User: The target is glyoxalase domain-containing protein 5 from Artiodactyla, possibly a single domain of it: TLCHLHSRLPARMWSWTLEKQSWRDNSRTPSLCLIHRLDHIVMTVKRLKDTTMFYSKILGMEVMTSEGDQKALCFGDQKFNLHEMGKEYEPKATHLVPGSLDICLITKMHWEEMVQCLKACDIIEEGPVPRTGAKEPIMSIYLRDPDGNLIEGSNYISS

The starting design is a 64-residue minibinder: QDEKIFYRLLRLAISLRKELEEAEASSSGGDSDDKSLAKYLKKILKKVSKQLMKFLFKSQKKSQ

The predicted pose of the binder on its target:
């Protein structure tokens, strides 16, 4: 199934190039488009002050304010954009329900220290327990934010 | 170690108390969001303060 790479390379060289690409498993799942990574999500919240207090003071995220007084919670190379219920701006999700998220966040903090601090705040709902992560196995604790979103706080077991 | 956890909790408690004072000042002006925040802060602060007192009592007993 020699595609239309022929126009730019000698026939012998592009068949070599196609052979190397076919060795990679990515060619086995055809798709219209390709996504690289998650950049951000939007979180609908009951009260911005409760959410920003929780995520900044408990989980160490940075609060950023952008145009139109929109707030975001920044961590690593990612963020949560915050929309207060009743003040949503278009475009928006079809079903805006505070407390509807179940997300996993990776920490690099010393694990035992993190677990003990979160226990002191009496916000741990479950754990520590081992789980399967997207990259590698993780150890997880589960907690709730002010709106009841389920937050899985995890570190890599092998790290 | 217990010392690192104690200081993290202490820093948190100081920060939460400052936020609580600000929220209580604003809620006297009738802001219902600041009233809700104050209740939430009091809940967390109570638990953190209880844990801090446990550390202090433990430290006090060792010095005797």
């Amino acid at each position: 199934t020699l595609c239309h790479l022929h126009s730019r390379l000698p026939a012998r060289m592009w068949s070599w190039t196609l052979e190397k690409q076919s060795w990679r498993d990515n060619s086995r799942t055809p798709s219209l488009c390709l996504i690289h990574r998650l950049d951000h999500i939007v979180m609908t919240v009951k009260r911005l002050k409760d959410t920003t207090m929780f995520y900044s003071k408990i989980l160490g995220m940075e609060v950023m304010t952008s145009e139109g007084d929109q707030k975001a919670l920044c961590f690593g190379d990612q963020k949560f954009n915050l929309h207060e219920m009743g003040k949503e701006y278009e475009p928006k999700a079809t079903h805006l329900v505070p407390g509807s998220l179940d997300i996993c966040l990776i920490t690099k903090m010393h694990w035992e220290e993190m677990v003990q601090c979160l226990k002191a705040c009496d916000i741990i709902e479950e754990g520590p327990v081992p789980r399967t992560g997207a990259k590698e196995p993780i150890m997880s604790i589960y907690l709730r934010d002010p709106d009841g979103n389920l937050i899985e706080g995890s570190n890599y077991i092998s790290s | 170690q217990d010392e690192k956890i104690f200081y993290r909790l202490l820093r948190l408690a100081i920060s939460l108390r400052k936020e609580l004072e600000e929220a209580e000042a604003s809620s006297s002006g009738g802001d219902s969001d600041d009233k809700s925040l104050a209740k939430y802060l009091k809940k967390i602060l109570k638990k953190v303060s209880k844990q801090l007192m446990k550390f202090l009592f433990k430290s006090q007993k060792k010095s005797q």

Where does it sit?

Model: Its two helices lie across a mostly helical site. The target offers nonpolar M53, I58, C117, A120 and P146, along with charged R47, K49, D50, K57, E113 and D122. All structures and binding changes here are computed, not measured. Each mutant is compared with the reference, the best design so far.

User: How does L12I change binding?

Model: It sharply erodes predicted binding. Binder L12, in helix 1, rests against target K57 and I58, whereas the mutant has no reliable pose. Isoleucine branches closer to the backbone, which may fit poorly here.

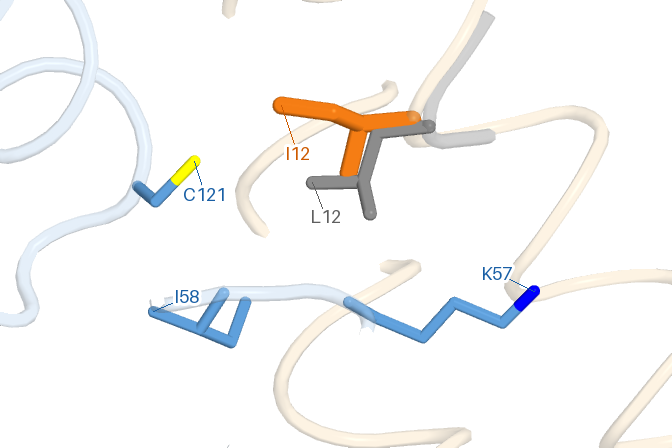
L12I beside target K57, I58 and C121, with the old side chain gray, the new one orange and target residues blue. Each close-up shows one of several predicted models, with close polar atoms joined by dashes; the text follows the consensus of the predictions, so the two can differ.

User: Is S36A with I44L a gain-of-affinity pair?

Model: No, predicted affinity falls steeply. In helix 2, S36 lies against target R47 and I44 grazes target M53. The mutant cannot be placed confidently, and either substitution could be responsible.

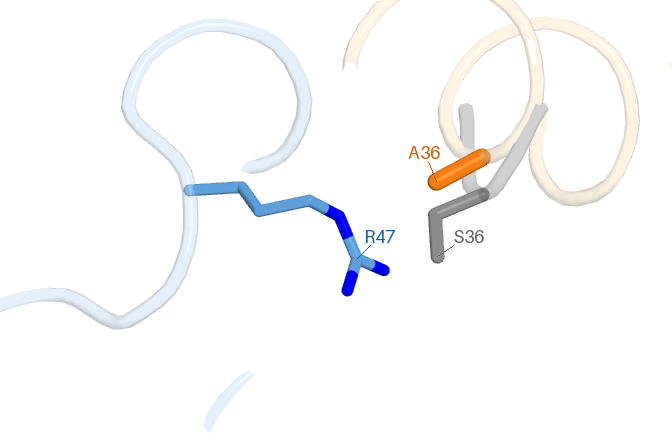
S36A with target R47.

User: Would V48M count as affinity-maturing?

Model: No, it erodes modelled affinity. V48 in helix 2 only brushes target A120 and C121. Methionine may be too long for that space, though there is no dependable pose to confirm it.

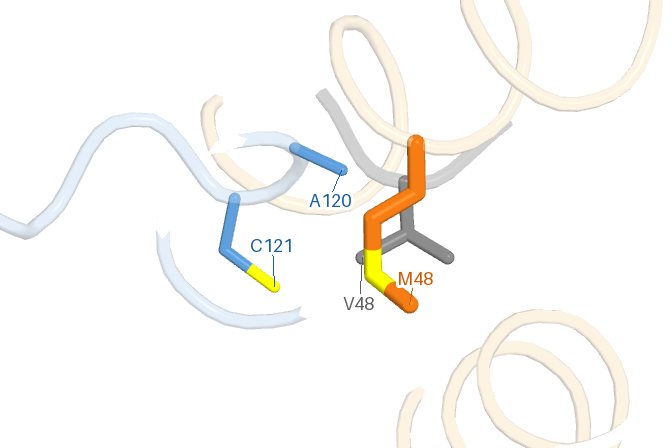
V48M with target A120 and C121.

User: What is the expected effect of L41I?

Model: It is expected to enhance binding greatly, and becomes the reference. Both side chains meet target M53 from helix 2. Binder L16 now reaches that methionine too, E19 shifts its packing there from target K57, and I5 gains target C117. The new shape may seat both helices better.

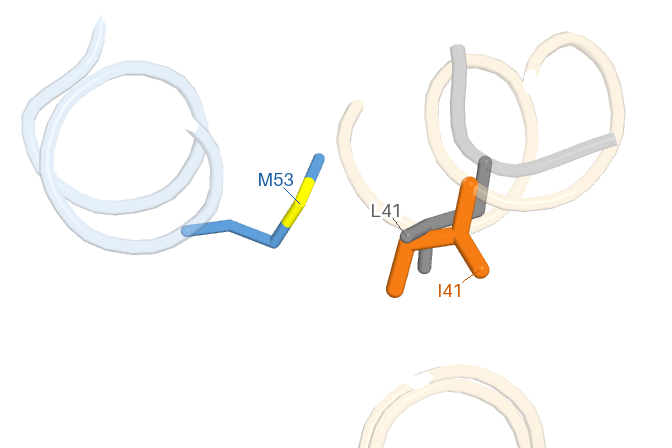
L41I with target M53.

User: If the binder carried I5A, would binding get stronger?

Model: No, it is predicted to weaken. I5 in helix 1 touches target Q116 and C117, while alanine keeps only Q116. A new hydrogen bond from binder D2 to Q116 apparently cannot replace the lost packing.

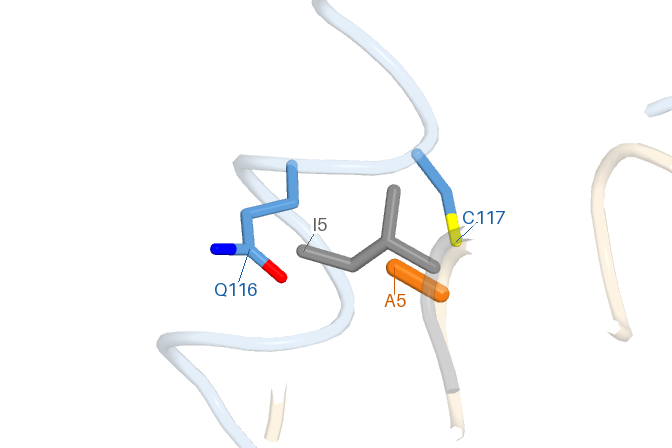
I5A with target Q116 and C117.

User: What does S63A do to binding?

Model: It leaves predicted binding about as is, and is not kept. Neither side chain, at the end of helix 2, makes a lasting target contact.

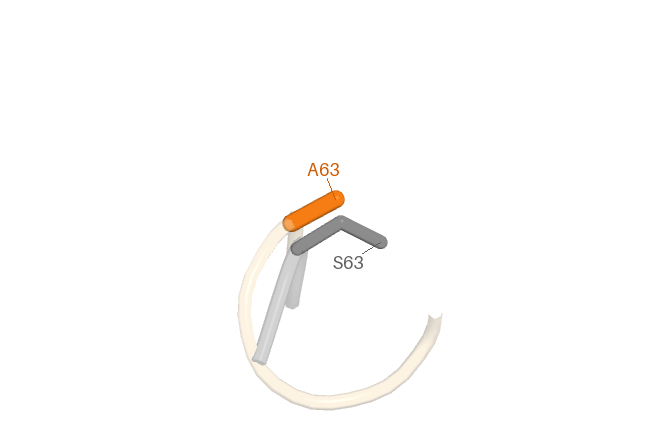
S63A, with no target residue near enough to draw.

User: Do R8E and L9E together gain affinity?

Model: No, they greatly reduce computed affinity. In helix 1, R8 lies on target M109 and C117 and forms a salt bridge with E113, while L9 covers target A120. The mutant has no trustworthy pose. Repulsion from E113 and burial of a charge are both plausible causes.

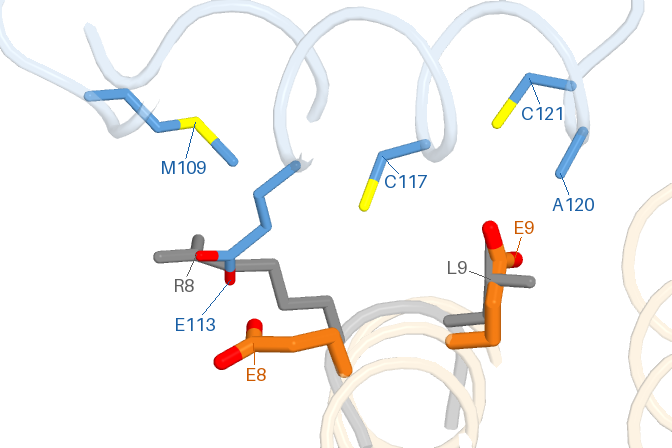
R8E and L9E laid onto the reference pose, with target M109, E113, C117, A120 and C121.

User: Would L12F mature affinity?

Model: No, predicted affinity drops. Phenylalanine keeps target K57 and I58 and adds C121, which binder K47 and V48 also reach, but I5 loses target C117. Taken with L12I, this suggests that leucine's shape matters more than extra contacts.

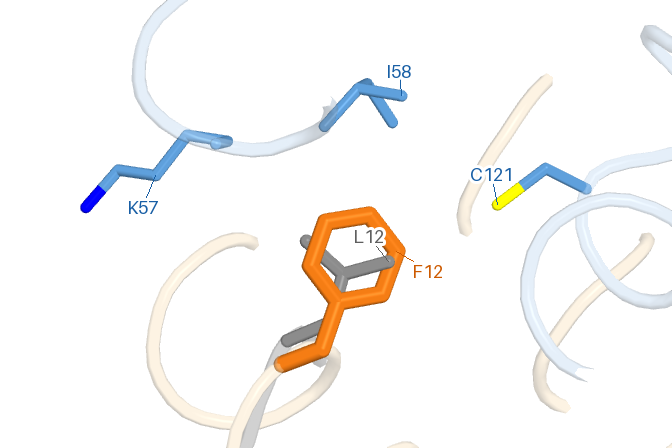
L12F with target K57, I58 and C121.

User: What should I expect from K47L?

Model: Expect much diminished binding. Binder K47 in helix 2 forms a salt bridge with target D122. Leucine still touches D122 but cannot pair with its charge, which probably explains the loss. Binder K4 also slips off target E113.

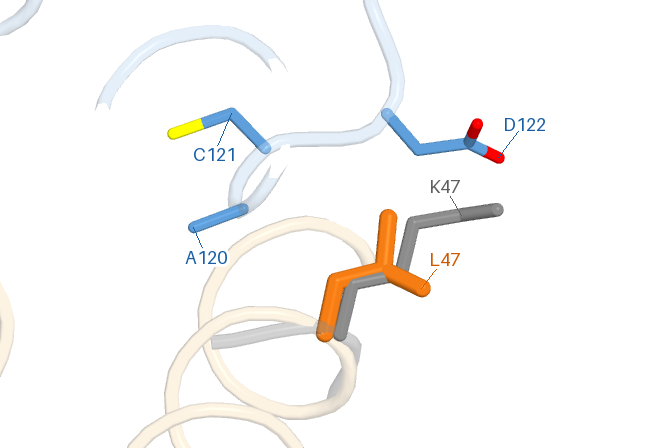
K47L with target A120, C121 and D122.

User: Would M53P, at the binder's own methionine, strengthen binding?

Model: Yes, modelled binding gets stronger, so it joins L41I in the reference. Neither residue at this helix 2 position steadily touches the target, but binder L9 gains target C117 and V48 gains target C121. Proline tends to bend or break helices, so the effect may be an indirect adjustment of the fit.

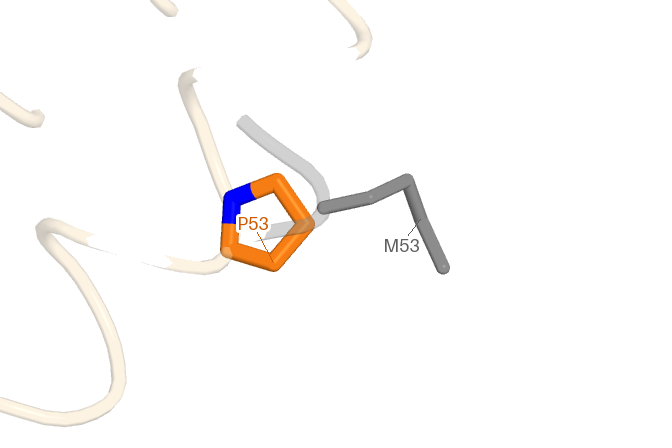
Binder M53P, with no target residue near enough to draw.

User: How does I41N affect binding?

Model: It severely erodes predicted binding. Isoleucine presses on target M53, whereas asparagine hardly reaches it. Salt bridges from binder K4 to target E113 and binder D31 to target K49 also disappear. A polar amide seems a poor partner for methionine.

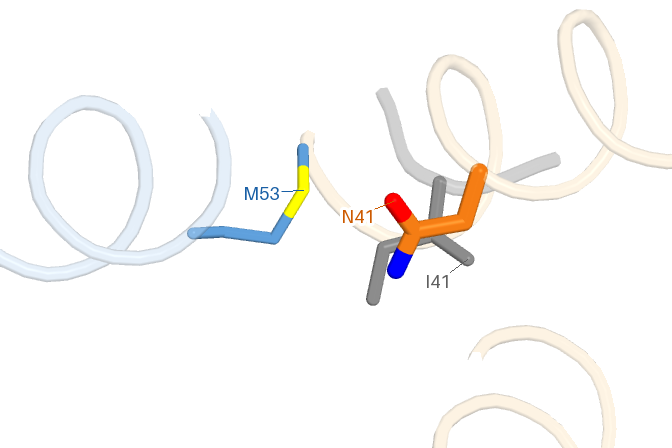
I41N with target M53.

User: Is Q1S with S36H a gain in affinity?

Model: Yes, predicted affinity improves, and both enter the reference. Like serine, H36 touches target R47 and hydrogen-bonds to D50, but it adds a hydrogen bond to R47. Binder residue 1 merely moves from skimming target H110 and E112 to skimming E113. Elsewhere, binder I5 and D34 gain packing while K4 and D33 lose salt bridges. Neither substitution is tested alone, so the credit cannot be assigned.

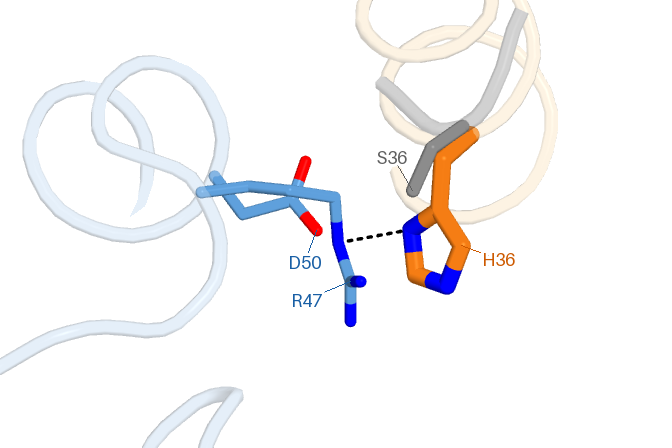
S36H with target R47 and D50.

User: Is Y40L an affinity-maturing change?

Model: No, computed affinity stays roughly flat, and tyrosine remains. From helix 2, Y40 contacts target D50, M53, F54 and P146. Leucine keeps all but F54, suggesting that the ring is dispensable.

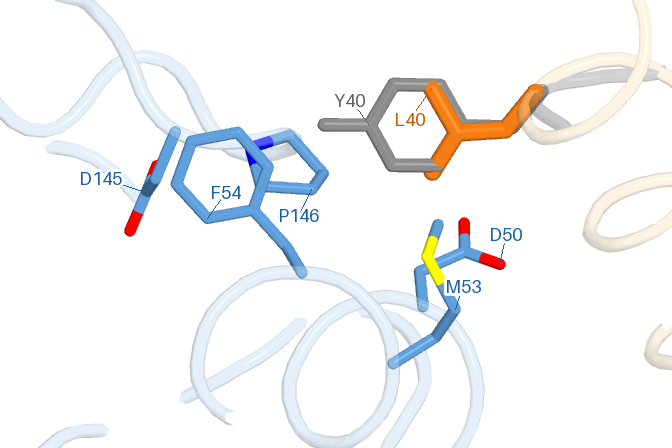
Y40L with target D50, M53, F54, D145 and P146.

User: What is the expected effect of R8N with Y40W?

Model: The pair is expected to diminish binding. N8 loses the bridge to target E113 and only grazes M109 and C117. W40 keeps target M53 and F54 but loses D50 and P146. Binder L12 also leaves target I58, and I41 leaves target M53. The shorter side chain, the bulkier ring or both could be at fault.

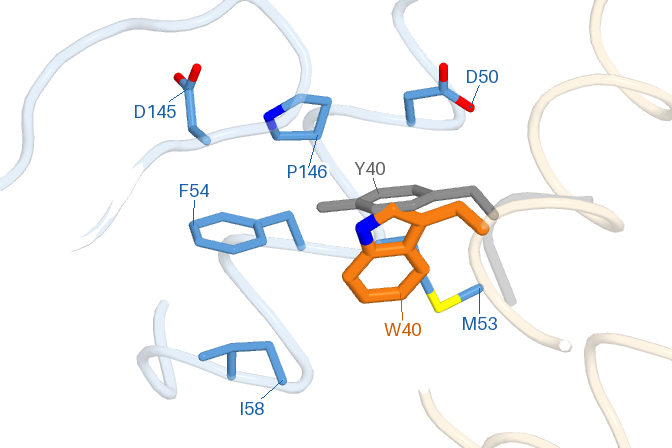
Y40W with target D50, M53, F54, I58, D145 and P146.

User: With K4P and K47L, would binding get stronger?

Model: No, it is predicted to weaken greatly. Proline in helix 1 gives up K4's contact with target E113, and L47 again forfeits the bridge to target D122. Binder I5, R8 and L9 lose some packing, though I44 and F55 gain some. K47L is already very costly alone, so proline's share is unclear.

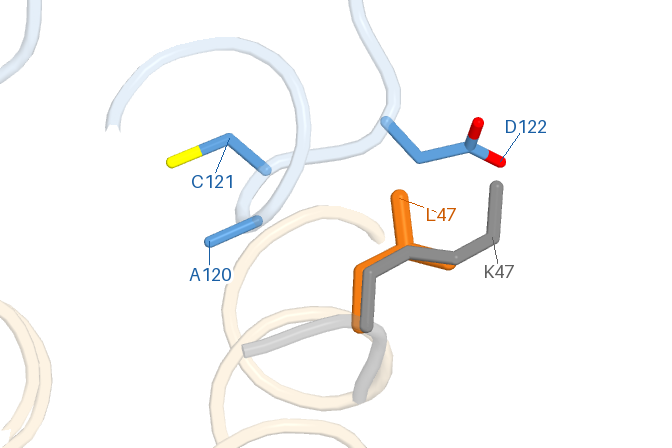
K47L with target A120, C121 and D122.

User: How does L16E change binding?

Model: It erodes modelled binding heavily. L16 in helix 1 sits against target M53 and K57, and no convincing pose emerges with glutamate. Despite the nearby lysine, this spot probably needs a nonpolar surface.

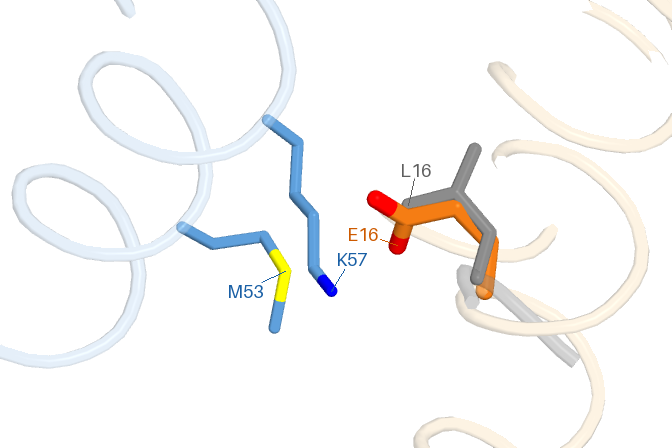
L16E with target M53 and K57.

User: Is R8D a gain-of-affinity substitution?

Model: No, it reduces predicted affinity. Aspartate loses the bridge to target E113 and scarcely reaches M109 and C117, although binder I44 gains target C121. Arginine's length and positive charge probably both help, consistent with the other mutants at this position.

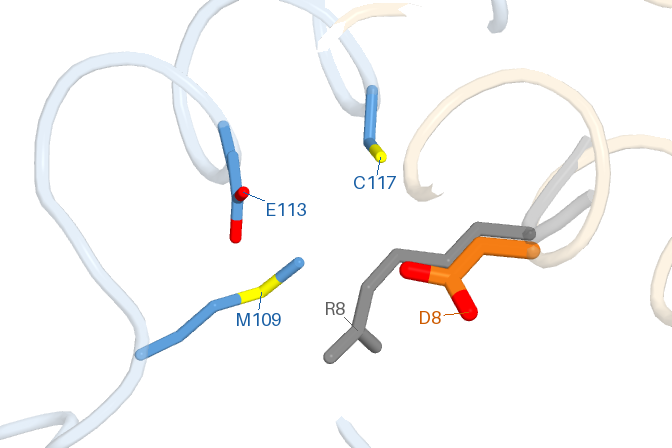
R8D with target M109, E113 and C117.

User: Which design is best overall?

Model: The one carrying Q1S, S36H, L41I and M53P. It has a confidently modelled interface and is predicted to bind far better than the start: SDEKIFYRLLRLAISLRKELEEAEASSSGGDSDDKHLAKYIKKILKKVSKQLPKFLFKSQKKSQ

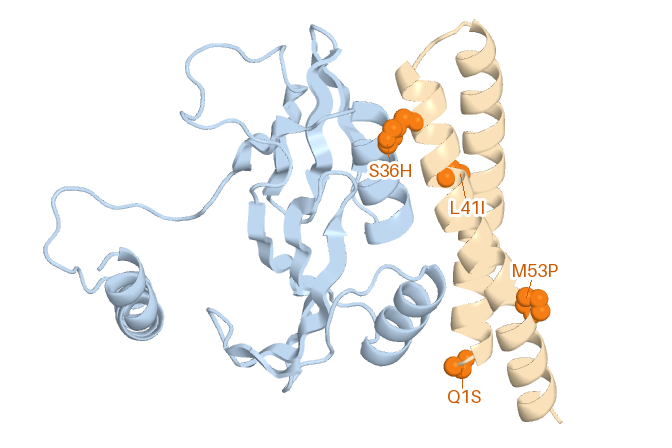
The final complex, with the target pale blue, the binder pale orange and the side chains that differ from the start as orange spheres.

User: What does this target want from a binder?

Model: The predictions favor a closely fitted nonpolar core: binder I41 and L16 on target M53, L12 on target K57 and I58, and I5 and L9 around target C117. Beside that core they favor long, positive side chains, with R8 facing target E113 and K47 facing target D122. Binder position 40 accepts tyrosine or leucine. Histidine at 36, hydrogen-bonding to target R47 and D50, is favored in company with S1, and proline at binder position 53 appears to help indirectly.

They disfavor polar or charged residues in the core, trimming I5, replacing L12 with isoleucine or phenylalanine, lengthening V48 to methionine, and giving up the salt bridges of R8 and K47. Shape needs judging at each position, since the same leucine-to-isoleucine swap greatly improves predicted binding at 41 and greatly harms it at 12.